# Designing a minibinder for a DUF3168 protein

The target is a DUF3168 domain-containing protein from Limosilactobacillus.

Target sequence: MPPSVALYSAIVKAINSIGVDTYSASQDIEGMSLPICRVQLLTSSSTNQFSNARQYEHTFQLDVVTAQDGLEQGLIIAYMIMRQLRQITVEGYLAQINGEPSMSSMVDSSTNRILNRQIIRVNYDIIEDTAF

Starting binder: SHLTARVLSVTIEPNKDGTYDVTVNVEVTDKDDNNKTRRYTATGIMYSEKPPRQRRIKVYDTDTGKLLILVAVIQDKDGTVTTRIYIAKDDNQ

Computed backbone of the complex, before any changes:
Amino acid sequence: MPPSVALYSAIVKAINSIGVDTYSASQDIEGMSLPICRVQLLTSSSTNQFSNARQYEHTFQLDVVTAQDGLEQGLIIAYMIMRQLRQITVEGYLAQINGEPSMSSMVDSSTNRILNRQIIRVNYDIIEDTAF
Amino acid sequence: SHLTARVLSVTIEPNKDGTYDVTVNVEVTDKDDNNKTRRYTATGIMYSEKPPRQRRIKVYDTDTGKLLILVAVIQDKDGTVTTRIYIAKDDNQ
Repeated sequence: MPPSVALYSAIVKAINSIGVDTYSASQDIEGMSLPICRVQLLTSSSTNQFSNARQYEHTFQLDVVTAQDGLEQGLIIAYMIMRQLRQITVEGYLAQINGEPSMSSMVDSSTNRILNRQIIRVNYDIIEDTAF
Repeated sequence: SHLTARVLSVTIEPNKDGTYDVTVNVEVTDKDDNNKTRRYTATGIMYSEKPPRQRRIKVYDTDTGKLLILVAVIQDKDGTVTTRIYIAKDDNQ
């Protein structure tokens, strides 16, 4: 299983554990019950700091989407997600969060609905053992 | 690699806020410096409230500030602690 897929799956599991339905960013959310969380891999890069491992950095964006009157709900969900993101374990890999997740909040009026959106960005450093 | 390392001890102590302080004592040997051996103490925080827990802790040279090794500390569901060591590359490699 690729490190990016393993990490994506672990993130989805963590968000589901707090009771929020989670979808990939490519899925159409029209008609879905809010609140929801959307997850997107933004960047993936390899680094090579160690002679006996492969090392990767992955940046994810998580969008918490709530209804027009749901700003407080969205802020609470985003806080709970950021707390969970620090605790993630990735099966088969040594993964660690780099720094703290960031969050920004906006009103999204790009659709027929006015929505609250909290945008979380988080970076993970993943170590994979080289065939030893 | 001109460095080797071994873990001398690991402690995992609970904090009041539900996190855990991890302390590792390691021995690093430099084959390119007459097999000189130095000991390091490094600390980290585990945030997982329940096992399994893990934390990666970086160890830096006190003279140069360069990264020497990374120690991964893994605590399984039954409380068993294991470690893994990763050796930093030379700047020129």

Nothing here is measured in a lab: every structure and every effect is a computed prediction.

## Trial 1

The binder's Ala72 rests on the target's Leu94, while its Tyr86 touches target Phe50, Asn52, Ala53, Leu94 and Ile127 and hydrogen-bonds to Asp129. What do the strand substitutions A72T and Y86I do?

Result: Predicted binding is weaker, so the starting design remains the parent sequence. The variant cannot be placed reliably on the target. Losing tyrosine's broad ring and hydroxyl is a plausible cause, though A72T may contribute.

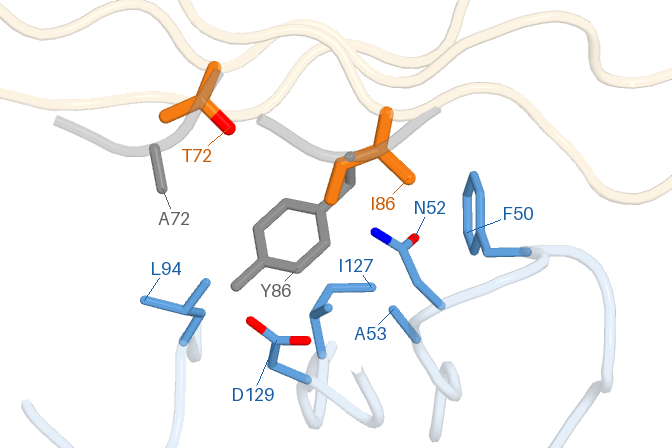
Y86I and A72T, with old side chains gray, new ones orange, and target Phe50, Asn52, Ala53, Leu94, Ile127 and Asp129 blue. Only one of the repeated predictions is pictured each time, with dashes for its possible hydrogen bonds; the description keeps to bonds found in a majority of the models.

## Trial 2

In the binder's loops, Glu49 grazes target Arg83 and Gln87, and Lys89 lies along target residues Asn48 to Ser51. How do E49Q and K89Y fare?

Result: Predicted binding hardly changes, and neither is kept. Tyrosine preserves lysine's packing and backbone hydrogen bond to target Gln49, suggesting that position 89 needs no positive charge.

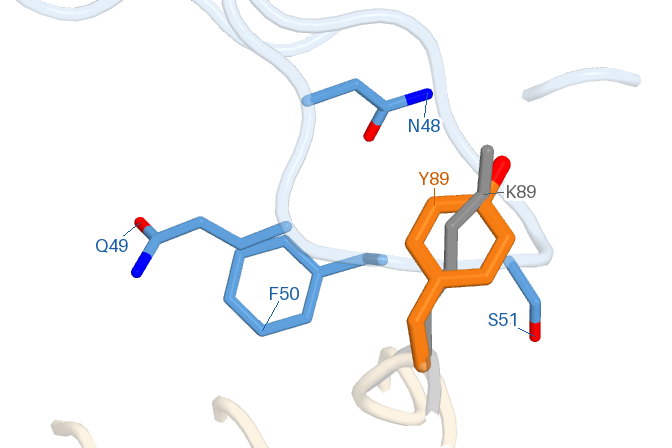
K89Y beside target Asn48, Gln49, Phe50 and Ser51.

## Trial 3

Binder Lys58, on a strand, only brushes target Gln49. What if K58E reverses its charge while E49D shortens the similarly peripheral Glu49?

Result: The variant is predicted to bind about as well, and the parent sequence stays. Binder Glu58 has no lasting contact and Asp49 only skims target Gln87, so probably little is at stake.

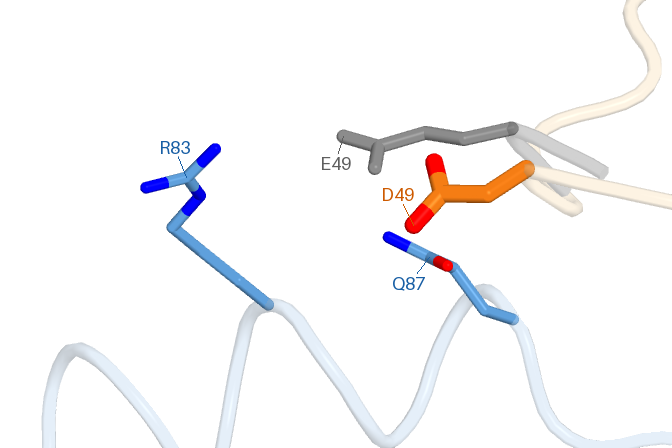
E49D near target Arg83 and Gln87.

## Trial 4

The binder's loop residue Tyr47 leans on target Arg86, and its strand residue Gln54 on target Leu94. What follows from Y47S and Q54V?

Result: Predicted binding is similar, and neither is adopted. Both contacts disappear, so they seem dispensable, although a new hydrogen bond from binder Arg56 to target Gln96 may compensate.

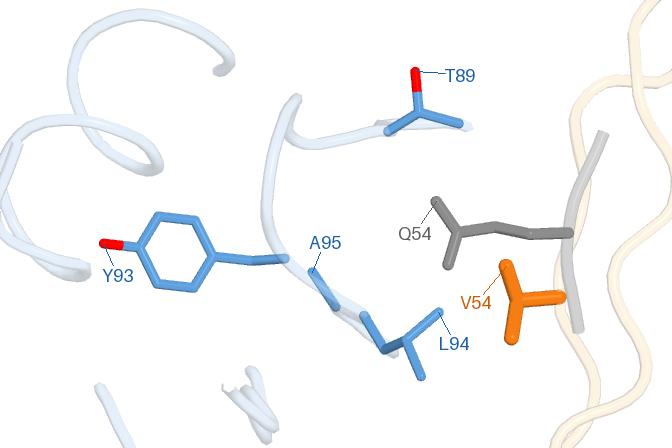
Q54V near target Thr89, Tyr93, Leu94 and Ala95.

## Trial 5

Next to binder Tyr47 and its contact with target Arg86, binder Ser48 just reaches target Gln87. What about Y47H with S48D?

Result: The pair is predicted to strengthen binding greatly and enters the parent sequence. Binder His47 makes no stable contact, but Asp48 forms a salt bridge with target Arg86, and binder Gln54 and Arg56 rearrange around target Gln96. Placing an acid by a positive patch probably helps, though neither substitution is tested alone.

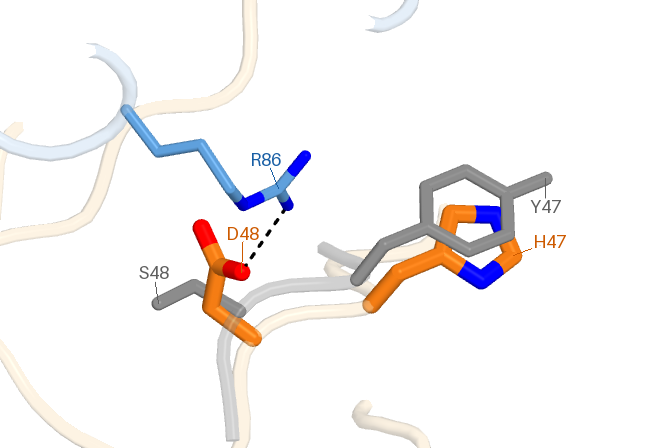
Y47H and S48D by target Arg86, with the old binder laid onto the new pose.

## Trial 6

The binder's loop residue Lys50 has no regular partner, and its strand residue Arg55 now only grazes target Gln96. Do K50R and R55A matter?

Result: Predicted binding is stronger, and both are carried forward. Binder Arg50 and Ala55 merely brush target Gln87 and Gln96, respectively, so the contacts leave the gain unexplained.

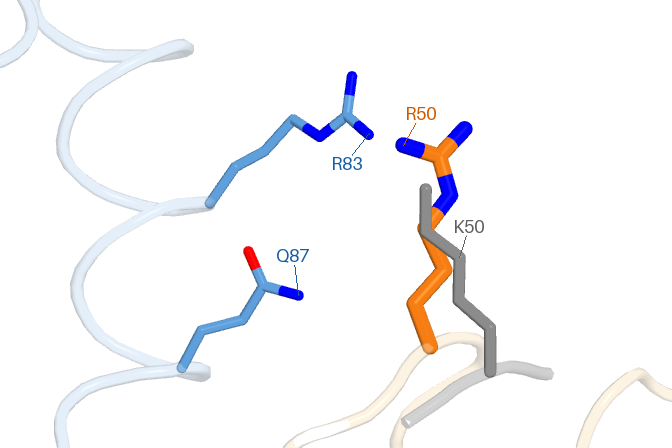
K50R near target Arg83 and Gln87.

## Trial 7

Binder Arg56 hydrogen-bonds to target Gln96 and the backbone of Leu94 and Asp125. Binder Arg84 touches target Leu94 and pairs with Asp129. How do these strand positions take R56F and R84K?

Result: The variant is predicted to bind worse and is dropped. Binder Lys84 keeps the salt bridge, and Phe56 packs widely, but its ring cannot supply arginine's hydrogen bonds, which may explain the loss.

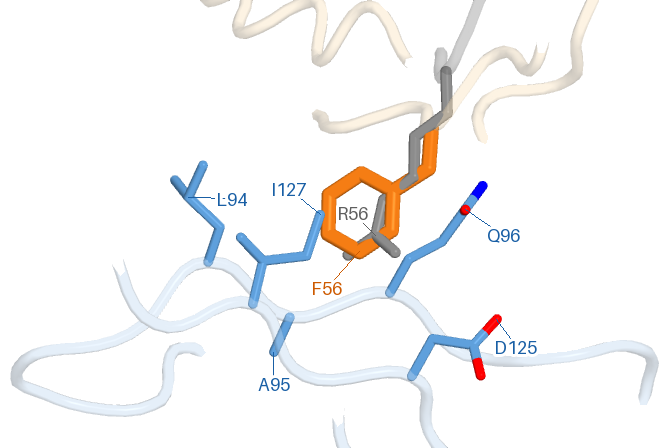
R56F among target Leu94, Ala95, Gln96, Asp125 and Ile127.

## Trial 8

Suppose R84I replaces the binder's charged partner for target Asp129, while K89H replaces the lysine lining the target's Asn48 to Ser51 loop. What happens?

Result: Predicted binding holds level, and the parent sequence stands. The salt bridge goes, while binder His89 adds hydrogen bonds to target Asn48 and the Phe50 backbone. Either the bridge matters little or the effects cancel.

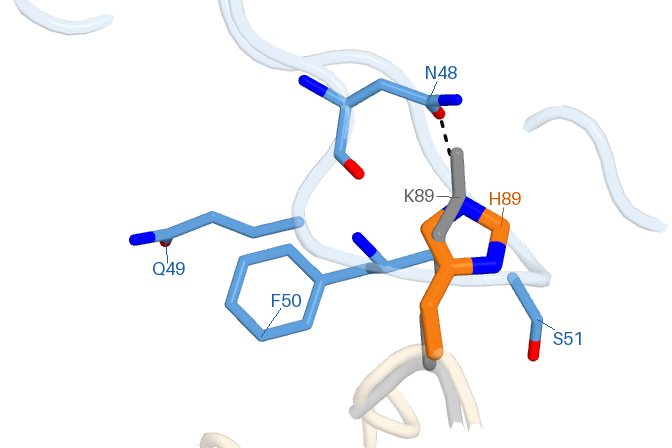
K89H beside target Asn48, Gln49, Phe50 and Ser51.

## Trial 9

Binder His47 lightly touches target Arg86, while binder Arg56 bonds to the target's strands. What does H47Q do together with R56F?

Result: Together they are predicted to weaken binding and are discarded. Binder Gln47 reaches target Ile97, but arginine's hydrogen bonds again vanish, as does the bridge from binder Asp48 to target Arg86. R56F, shared with trial 7, is the likelier cause.

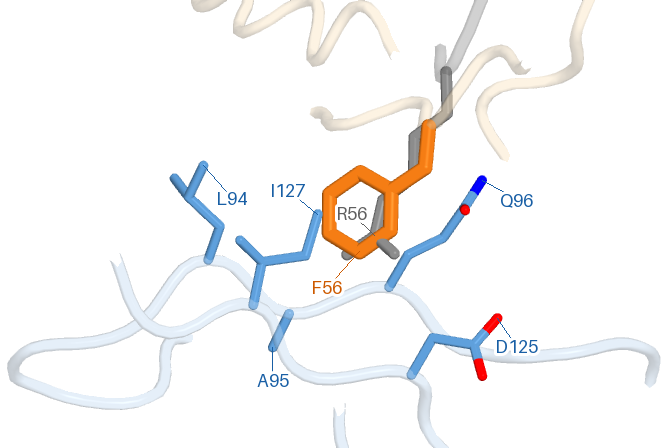
R56F with target Leu94, Ala95, Gln96, Asp125 and Ile127.

## Trial 10

D48N neutralizes the binder's partner for target Arg86, and K89D puts an acid where lysine lines the target's loop. Where does that lead?

Result: Predicted binding is far weaker, and the parent sequence stays. Binder Asn48 trades the salt bridge for a hydrogen bond to the target's Arg86 backbone, and binder Asp89 packs against target Phe50 alone. Either loss could be responsible.

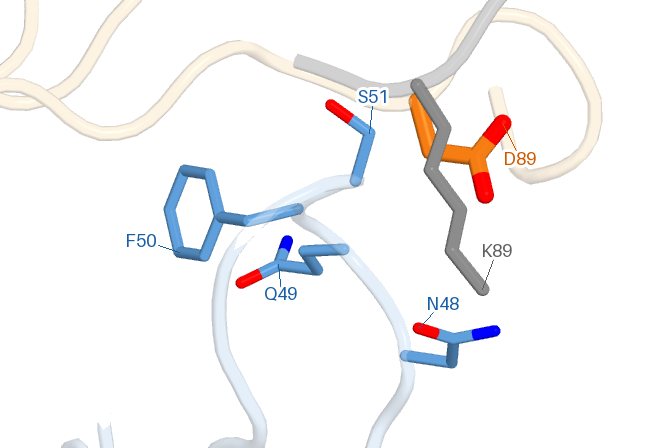
K89D beside target Asn48, Gln49, Phe50 and Ser51.

## Trial 11

On the binder's strands, Leu70 sits against target Phe50, and Ile87 bonds through its backbone to target Ser51 and Asn52. What would you expect of L70F and I87Q?

Result: This design is predicted to bind much worse and is set aside. Binder Phe70 still meets target Phe50, and binder Gln87 adds packing on target Asn52. The contacts offer no clear explanation, though the bulkier ring may fit poorly.

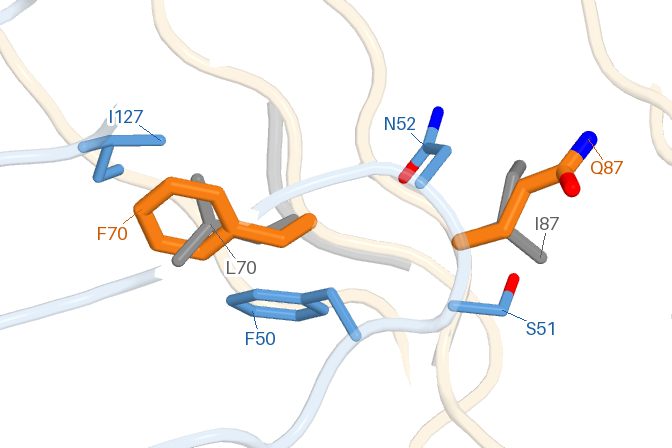
I87Q and L70F near target Phe50, Ser51, Asn52 and Ile127.

## Trial 12

The binder's terminal Ser1 skims target Ser51, and its Arg56 donates hydrogen bonds to the target's backbone. How do S1N and R56Y compare?

Result: They are predicted to weaken binding sharply and are not kept. Binder Tyr56 bonds to the backbone of target Leu94 and Ala95 but not Asp125, and binder Asp48 loses its salt bridge. A hydroxyl apparently cannot stand in for arginine's charged tip.

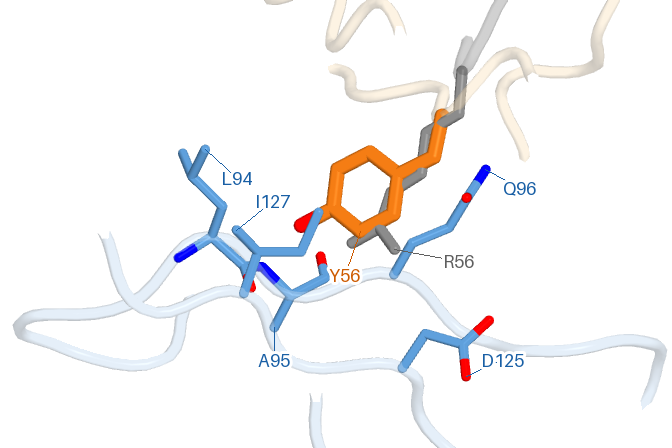
R56Y among target Leu94, Ala95, Gln96, Asp125 and Ile127.

## Trial 13

Binder Arg56 also lies against target Gln96 and Ile127, while the binder's loop residue Ala88 grazes target Gln49 to Ser51. What comes of R56S with A88H?

Result: Predicted binding is much weaker, so both are dropped. Binder His88 settles on target Gln49, and binder Ser56 engages only target Gln96. Serine is probably too short to span the target's strands.

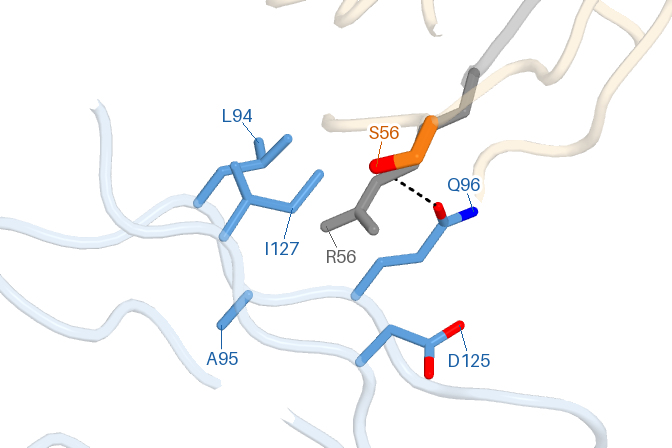
R56S among target Leu94, Ala95, Gln96, Asp125 and Ile127.

## Trial 14

The binder's loop residue Pro52 rests on target Gln87 and Thr89. What if P52V accompanies S1N, near target Ser51?

Result: Predicted binding is essentially unchanged, and the parent sequence stays. Binder Val52 retains target Thr89, and binder Asn1 hydrogen-bonds to target Ser51. S1N looks tolerated, which points to R56Y in trial 12.

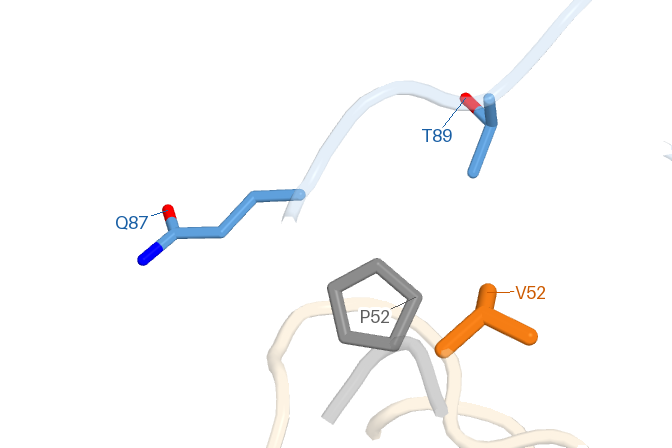
P52V beside target Gln87 and Thr89.

## Trial 15

Binder Asp48 pairs with target Arg86, and binder Ile87 holds target Ser51 and Asn52 through its backbone. What do the larger side chains of D48E and I87Y bring?

Result: The variant is predicted to bind better and becomes the parent sequence. Binder Tyr87 adds packing on target Asn52. Binder Glu48 gives up the bridge and lies on target Gln87, while binder Glu49 pairs with target Arg83. Either site may help, but reaching Asn52 seems insufficient alone, since glutamine also does so in trial 11.

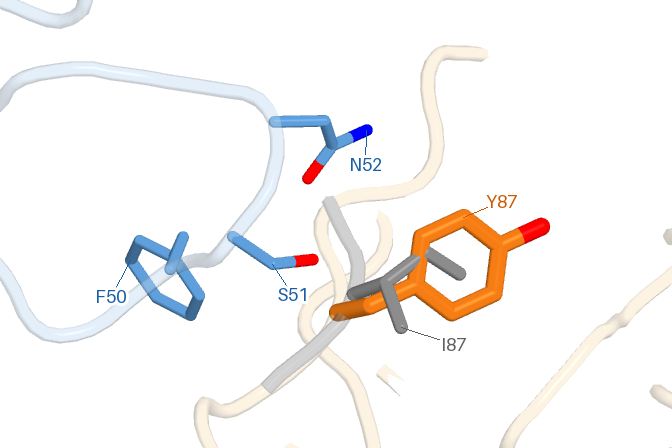
I87Y beside target Phe50, Ser51 and Asn52.

## Trial 16

With binder Glu49 now engaging target Arg83 and Gln87, and binder Lys89 still along the target's loop, how do E49W and K89T fare?

Result: Predicted binding is weaker, and neither is retained. Binder Trp49 touches target Arg86 and Ile97 but forms no salt bridge, and binder Thr89 falls short of target Asn48. Both lost charge and lost reach may count.

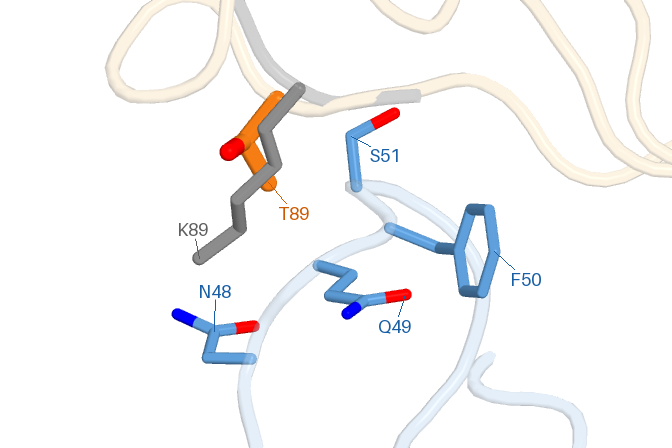
K89T beside target Asn48, Gln49, Phe50 and Ser51.

## Trial 17

Binder Leu70 touches target Phe50, and binder Ile85 bonds through its backbone to target Asn52. What happens when L70K and I85R add charge to these strands?

Result: The pair is predicted to weaken binding and is left out. Both contacts persist and binder Lys70 hydrogen-bonds to target Gln55, but binder Glu48 and Glu49 lose their hold on target Gln87 and Arg83. That loss, or charge beside a hydrophobic ring, may be the cost.

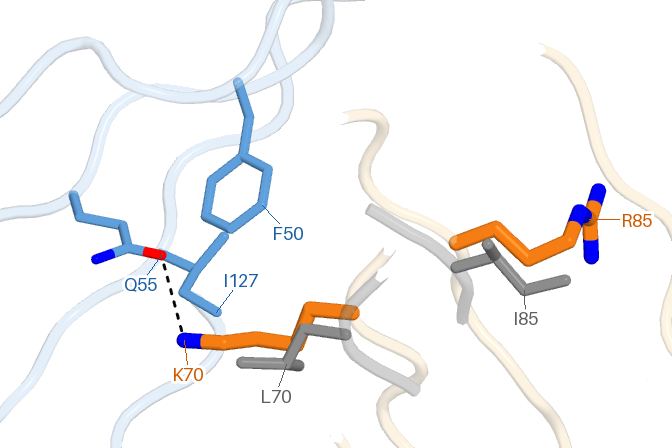
L70K and I85R near target Phe50, Gln55 and Ile127.

## What this target wants

The best design comes from trial 15. It carries Y47H, S48E, K50R, R55A and I87Y and is predicted to bind far better than the start.

Final binder: SHLTARVLSVTIEPNKDGTYDVTVNVEVTDKDDNNKTRRYTATGIMHEERPPRQARIKVYDTDTGKLLILVAVIQDKDGTVTTRIYYAKDDNQ

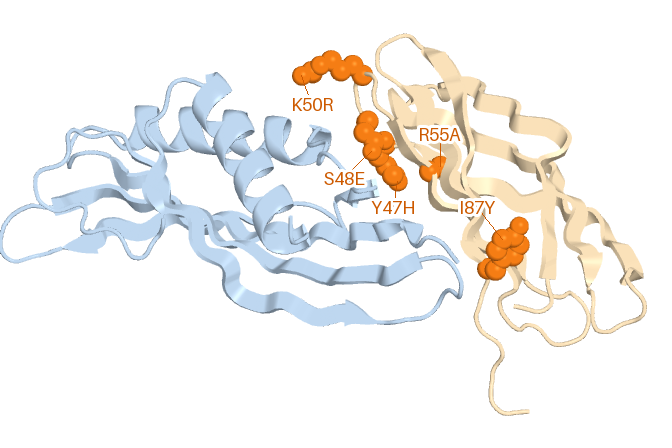
The final complex, with the target pale blue, the binder pale orange and side chains that differ from the start as orange spheres.

Because substitutions come in pairs, preferences at single positions are inferences. The predictions most consistently favor arginine at binder position 56, bonding to the backbone of target Leu94 and Asp125. They also favor binder Tyr86 and Leu70 against target Phe50, and acids at binder positions 48 and 49 near target Arg83, Arg86 and Gln87. Along the target's Asn48 to Asn52 loop, they favor backbone hydrogen bonds from binder positions 85, 87 and 89, with tyrosine at 87 and a long or aromatic side chain at 89.

On the binder, the predictions argue against aromatic or small residues at 56, short ones at 89, phenylalanine or lysine at 70, removing the ring at 86, and neutralizing a loop acid that pairs with a target arginine.